The target was a bacterial DUF2087 domain-containing protein.

Target sequence: MSKDVIRLTIPDVSDFAKHLRRAFAQAPGHVEMLNHVARAAGYRNFQHLRQQNPPSPEIDHKRIARAARYFDAQARWQSWPTKRGVRELCLWVIWARLPSRTYFSEREISAVIDEHCVFRDAAQIRRSLIEMGLLRRNRDGSDYQRVETAMDPHGAALMSLLAERQKAQENP

Starting nanobody, numbered sequentially along the chain: QVQLQESGGGLVQAGGSLRLSCAVSGITSKFNLQYWYRQAPGKQRELVAIILQDGSTHYADSAKGRFTISRDNTKNTVYLQMDNLKPEDTAVYYCNASYGFESYWGQGTQVTVSS

Predicted complex (target, then binder):
């Protein structure tokens, strides 16, 4: 018989510790409670937990929602957003979907990009990815390669939202 | 649910050939992109080949001229024909398919090329 494994995500450890303190008649102070939470999670103390989990930028959910509207039910980018902040999130989604660690001719990378778009403007998309440092062109200009880097946190949040939206559509 | 299952791996002598298959179930429509990757012991997983929705293909330098990716849409199966195999081709071979915003991996099939 296997145990049920239930995952729990705690968005704010400090807030969690405050709420947890209310469950005890004689609770430890806030700092001491943070250390208890950290040790229960497998860290030496709260400072160790913080060092291993640097703060993430606050997520701008409105910008993510705006960017998500630019992707259709077939997971294709529908049109070029005028706001740069929205456009860059969409470009991160395209970047995430490019194969890594291989070289493409201009025609080949354009064909891959076109698979993910309703509109046909692979040239603008290639240029924008290069300007963002997400795609590089080799010295003779004939070969392209994806730049391997950590995904922008808002781009990652957009990918997660789109993936969950797709799952909901497939499992009504 | 989407599931990918590789088959066709095994032991082969250098210079030999193998044909890998990747059967996809749980999708009733089109894939965006389909790939073969491989991972040798102690190394990162690397791209071998891509087949796009329109049937066009792309190969990593290590595979060009020796490997051929193809697709049979009636069987929802992607193939990798590997010719003139070398010991350095020894790896676990994985298929991968993109469907919407999801990416799906098979469990892999072992290819071992003896000298």
């Amino acid at each position: 018989m296997s145990k049920d494994v239930i995952r729990l995500t705690i968005p704010d450890v400090s807030d969690f510790a405050k709420h947890l303190r209310r469950a005890f008649a004689q609770a430890p102070g806030h700092v001491e409670m943070l250390n208890h939470v950290a040790r229960a999670a497998g860290y030496r103390n709260f400072q160790h937990l913080r060092q291993q989990n640097p703060p993430s930028p606050e997520i701008d959910h409105k910008r993510i929602a705006r960017a998500a509207r630019y992707f259709d039910a077939q997971a294709r980018w529908q049109s070029w957003p005028t706001k740069r902040g929205v456009r860059e999130l969409c470009l991160w989604v395209i970047w995430a979907r490019l194969p890594s660690r291989t070289y493409f001719s201009e025609r080949e990378i354009s064909a891959v990009i076109d698979e993910h778009c309703v509109f046909r403007d692979a040239a603008q998309i290639r240029r924008s990815l290069i300007e963002m440092g997400l795609l590089r062109r080799n010295r003779d200009g004939s070969d392209y390669q994806r730049v391997e880097t950590a995904m922008d946190p808002h781009g990652a949040a957009l990918m997660s939202l789109l993936a969950e939206r797709q799952k909901a559509q497939e499992n009504p | 649910q989407v599931q990918l299952q590789e088959s066709g791996g095994g032991l082969v002598q250098a210079g030999g050939s193998l044909r890998l298959s990747c059967a996809v179930s749980g999708i009733t429509s089109k894939f965006n992109l389909q790939y073969w990757y491989r991972q040798a012991p102690g190394k990162q997983r690397e791209l071998v080949a891509i087949i796009l929705q329109d049937g066009s293909t792309h190969y990593a330098d290590s595979a060009k001229g020796r490997f051929t990716i193809s697709r049979d849409n009636t069987k929802n199966t992607v193939y990798l024909q590997m010719d003139n195999l070398k010991p350095e081709d020894t790896a676990v071979y994985y298929c991968n398919a993109s469907y919407g915003f999801e990416s799906y991996w098979g469990q892999g099939t072992q290819v071992t090329v003896s000298s």

All structures and binding outcomes here came from computational prediction, and none was measured.

## Mutant 1: Phe101

Histidine in place of Phe101, in the binder's CDR3, was predicted to impair binding severely. The phenylalanine had rested against the target's Phe71, Ala75, Val93, Arg97 and Leu162, with its backbone hydrogen-bonded to Gln166. The mutant could not be placed reliably, probably because a smaller, polar ring suited this largely hydrophobic patch poorly. The starting design remained the template for the next mutation.

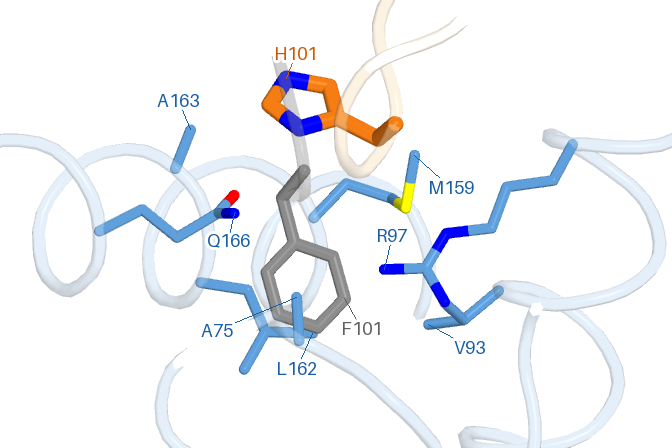
Histidine (orange) in place of Phe101 (gray), with target residues including Val93, Arg97 and Leu162 in blue. Here and below, any dashes link polar atoms that lie close in one sampled model; only those that persist from model to model count as bonds in the text.

## Mutant 2: Leu52

With tryptophan in place of Leu52 in CDR2, predicted affinity decreased sharply. Leucine had fitted against Ala111, Val112 and Glu115 on a target helix, whereas the mutant had no dependable binding mode. The indole may have been too bulky for that space, and leucine stayed.

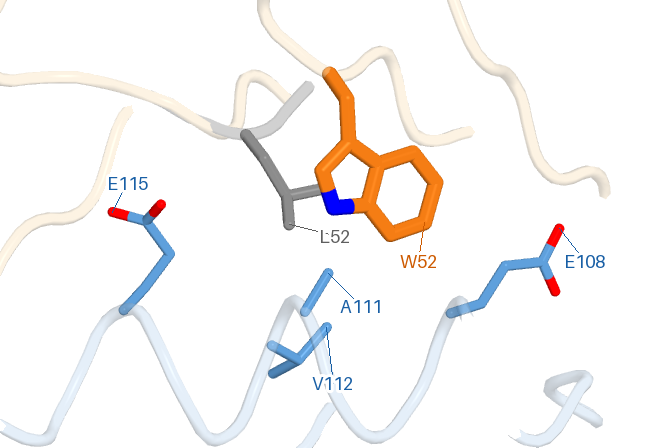
Tryptophan in place of Leu52, beside target Glu108, Ala111, Val112 and Glu115.

## Mutant 3: Gln53

Arginine in place of Gln53 in CDR2 was predicted to improve binding, and this mutant became the template. Both side chains only grazed the target's Glu115, so direct contacts did not explain the gain. Attraction between the new positive charge and that carboxylate was a plausible cause, since charges interact without close contact.

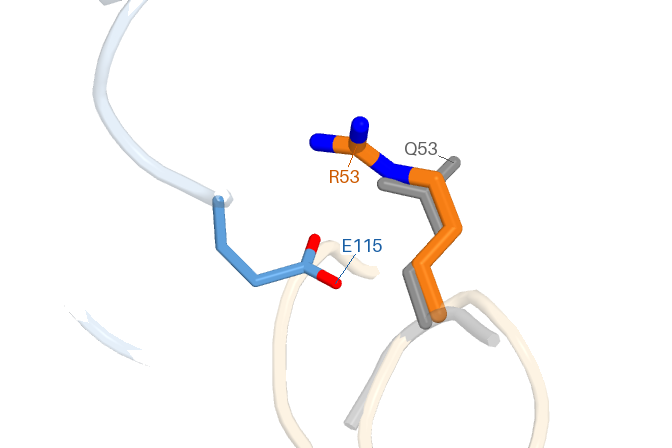
Arginine in place of Gln53, near target Glu115.

## Mutant 4: Phe101

Tyrosine in place of Phe101 greatly decreased predicted affinity and was discarded. In the template, the ring lay against the target's Ala75, Val93, Arg97, Leu162 and Ala163; with tyrosine, the binder's placement became uncertain. Tyrosine adds only a hydroxyl, which suggested that the patch lacked either room or a hydrogen-bond partner for it.

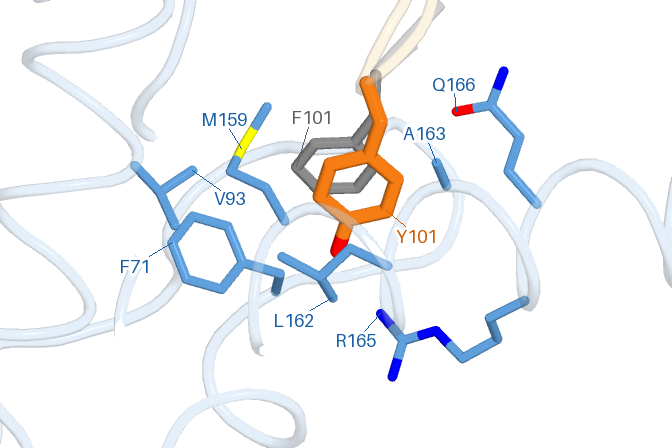
Tyrosine in place of Phe101, laid onto the template's pose, with target residues including Val93, Met159 and Leu162.

## Mutant 5: Gly100

Serine in place of Gly100 in CDR3 was predicted to impair binding strongly. It kept glycine's backbone hydrogen bond to target Arg97 and added a bond to target Gln166. However, the binder's Tyr99 and Phe101 lost their backbone bonds to Gln166, Tyr99 lost its packing against target Glu170, and binder Arg53 came near the like-charged target Arg76. These costs apparently outweighed the new bond, and glycine was retained.

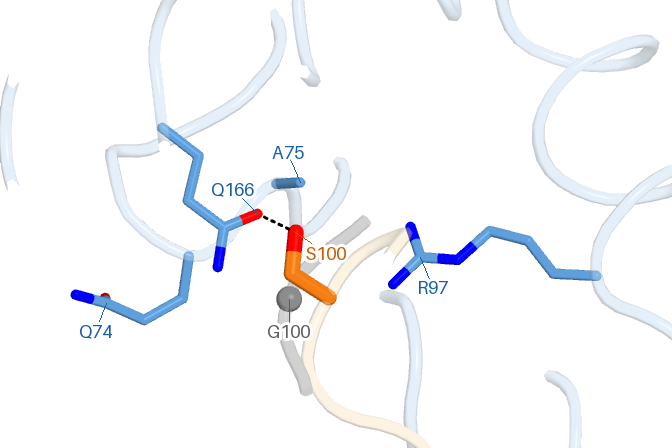
Serine in place of Gly100, with target Gln74, Ala75, Arg97 and Gln166.

## Mutant 6: Arg53

With aspartate in place of Arg53, predicted affinity fell far below the template's. Arginine had sat just within reach of target Glu115, while the mutant gave no trustworthy complex. Repulsion between the carboxylates may have contributed, and arginine was kept.

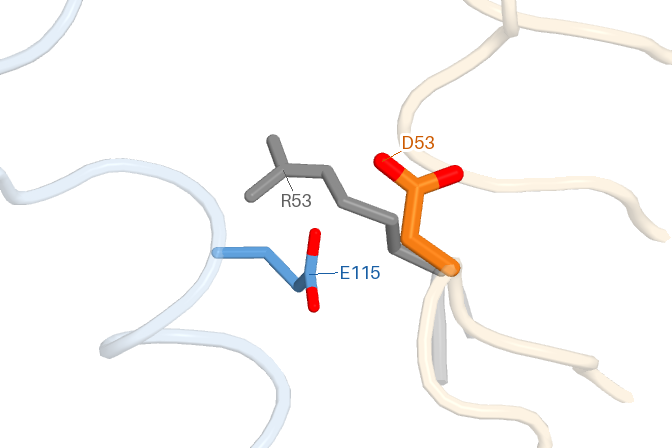
Aspartate in place of Arg53, with target Glu115.

## Mutant 7: Arg53

Tyrosine in place of Arg53 was also predicted to impair binding severely, leaving the template unchanged. No reliable arrangement emerged to compare with arginine's light contact with target Glu115. Because tyrosine is neutral, the result suggested that losing the positive charge was costly even without repulsion.

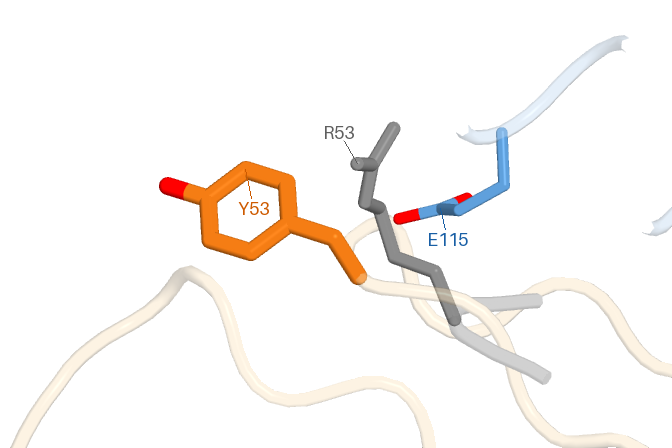
Tyrosine in place of Arg53, with target Glu115.

## Mutant 8: His58

Leucine in place of His58 in CDR2 increased predicted affinity and was carried forward. Histidine had hydrogen-bonded to the target's Thr102 and Glu108 and leaned on Phe104 and Glu108. Leucine lay against target Arg107 and Glu108, presumably using the nonpolar stems of these charged side chains.

The binder also shifted. Its Leu33, Tyr37 and Leu47 gained contact with target Val112, Thr102 and Phe104, respectively. Meanwhile, its Gln44 lost a hydrogen bond to target Arg101, and its Leu47 and Ile50 left target Thr102 and Pro99. The benefit may therefore have come from the overall fit.

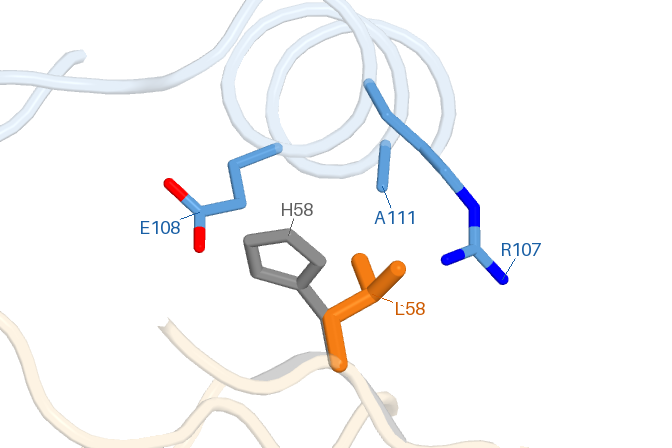
Leucine in place of His58, with the old binder laid onto the new pose beside target Arg107, Glu108 and Ala111.

## Mutant 9: Leu33

Isoleucine in place of Leu33 in CDR1 was predicted to improve binding, giving a new template. Both isomers touched target Val112 and Glu115, while contact with target Ala111 passed from the binder's Leu52 to its Leu58. Branching nearer the backbone may have adjusted the fit along the helix, although the contacts offered no clear explanation.

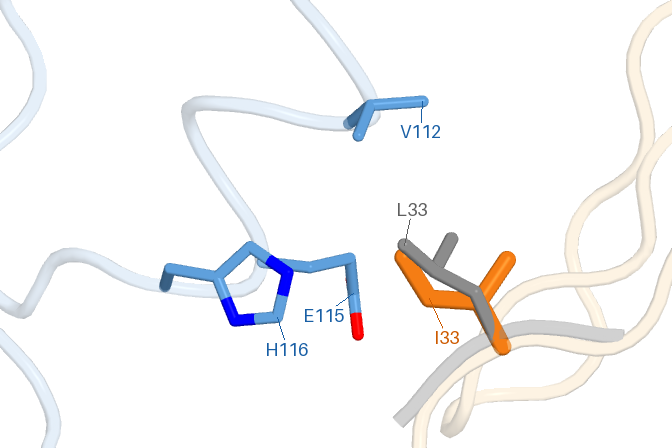
Isoleucine in place of Leu33, beside target Val112, Glu115 and His116.

## Mutant 10: Arg53

Asparagine in place of Arg53 caused a large decrease in predicted affinity and was dropped. In this template, arginine formed a salt bridge with target Glu115 and a hydrogen bond to its backbone. Asparagine bonded to Glu115 only through its own backbone. The binder's Leu47 gained target Thr102, but its Leu47 and Ile50 lost target Glu108, and its Gln44 lost target Tyr103. The missing salt bridge was a likely cause of the decrease.

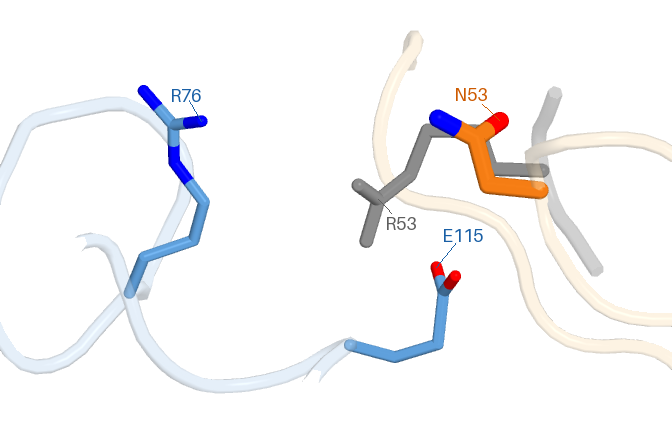
Asparagine in place of Arg53, with target Arg76 and Glu115.

## Mutant 11: Arg53

Phenylalanine in place of Arg53 was predicted to impair binding greatly, and the binder could not be positioned with confidence. A phenyl ring cannot reproduce arginine's charge pairing with target Glu115, which again pointed to a need for positive charge. The template kept arginine.

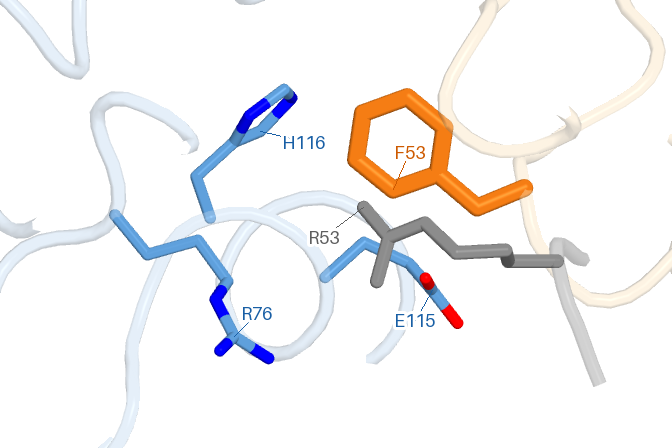
Phenylalanine in place of Arg53, with target Arg76, Glu115 and His116.

## Mutant 12: Tyr99

Leucine in place of Tyr99 in CDR3 left predicted affinity about the same, so the template stood. Tyrosine had touched and hydrogen-bonded to target Glu170, whereas leucine made no lasting target contact. Binder Gln44 also lost target Tyr103. These interactions seemed to contribute little.

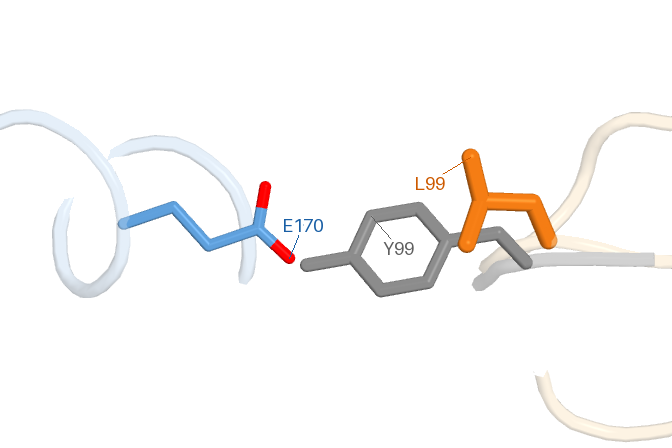
Leucine in place of Tyr99, with target Glu170.

## Mutant 13: Leu58

With phenylalanine in place of Leu58, predicted affinity decreased steeply. Leucine had contacted target Arg107, Glu108 and Ala111; the ring instead met Phe104, Glu108 and Val112, and the binder moved. Its Leu47 traded target Phe104 for Thr102, its Ile50 and Leu52 gained target Phe104 and Ala111, and its Tyr37 and Gln44 lost target Thr102 and Tyr103. The larger side chain probably forced a poorer seating, and leucine was retained.

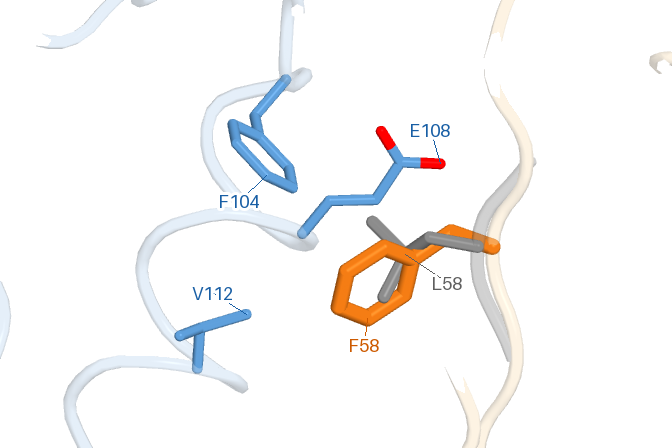
Phenylalanine in place of Leu58, with the old binder laid onto the new pose beside target Phe104, Glu108 and Val112.

## Mutant 14: Leu58

Asparagine in place of Leu58 was predicted to impair binding heavily and was not kept. Leucine's contacts along the target helix dwindled to a faint touch on Glu108, and binder Ile50 lost its contact with that residue. Since asparagine is close to leucine in size, hydrophobic character appeared to matter as well.

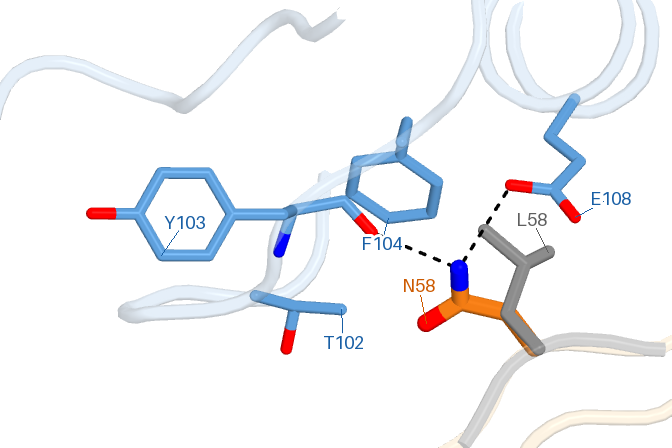
Asparagine in place of Leu58, with the old binder laid onto the new pose beside target Thr102, Tyr103, Phe104 and Glu108.

## Mutant 15: Tyr59

Aspartate in place of Tyr59 in CDR2 made no appreciable difference to predicted affinity, and the template was retained. Either residue only skimmed target Glu108, suggesting a peripheral position. Binder Arg53 gained packing against target Glu115 but also approached the like-charged target Arg97.

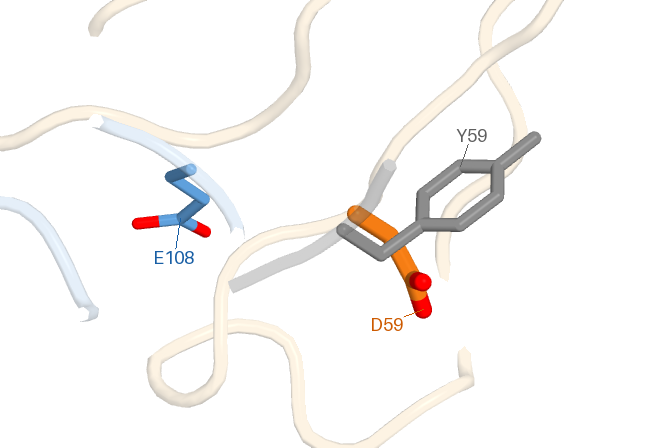
Aspartate in place of Tyr59, near target Glu108.

## The resulting design

The best design carried isoleucine in place of Leu33, arginine in place of Gln53 and leucine in place of His58. Its predicted affinity was far higher than the starting nanobody's, and its interface was modelled with confidence.

Final sequence: QVQLQESGGGLVQAGGSLRLSCAVSGITSKFNIQYWYRQAPGKQRELVAIILRDGSTLYADSAKGRFTISRDNTKNTVYLQMDNLKPEDTAVYYCNASYGFESYWGQGTQVTVSS

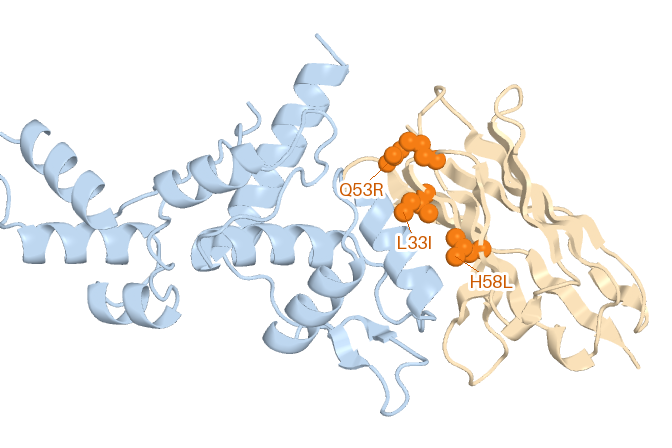
The whole final complex, with the target in pale blue, the binder in pale orange and the mutated side chains as orange spheres.

## What this target wanted from a binder

The predictions favored phenylalanine at binder position 101, against the target's Ala75, Val93, Arg97, Met159, Leu162 and Ala163, and glycine at 100, with its backbone bonded to target Arg97. Along the target helix from Arg107 to Glu115, they favored medium-sized aliphatic side chains on the binder (Ile33, Leu52 and Leu58), plus Arg53 to pair with target Glu115. Binder positions 99 and 59 each tolerated the one mutation tried.

The changes to avoid in the binder, according to these predictions, were more polar rings at 101, serine at 100, bulky aromatics at 52 or 58, polar residues at 58, and neutral or acidic residues at 53.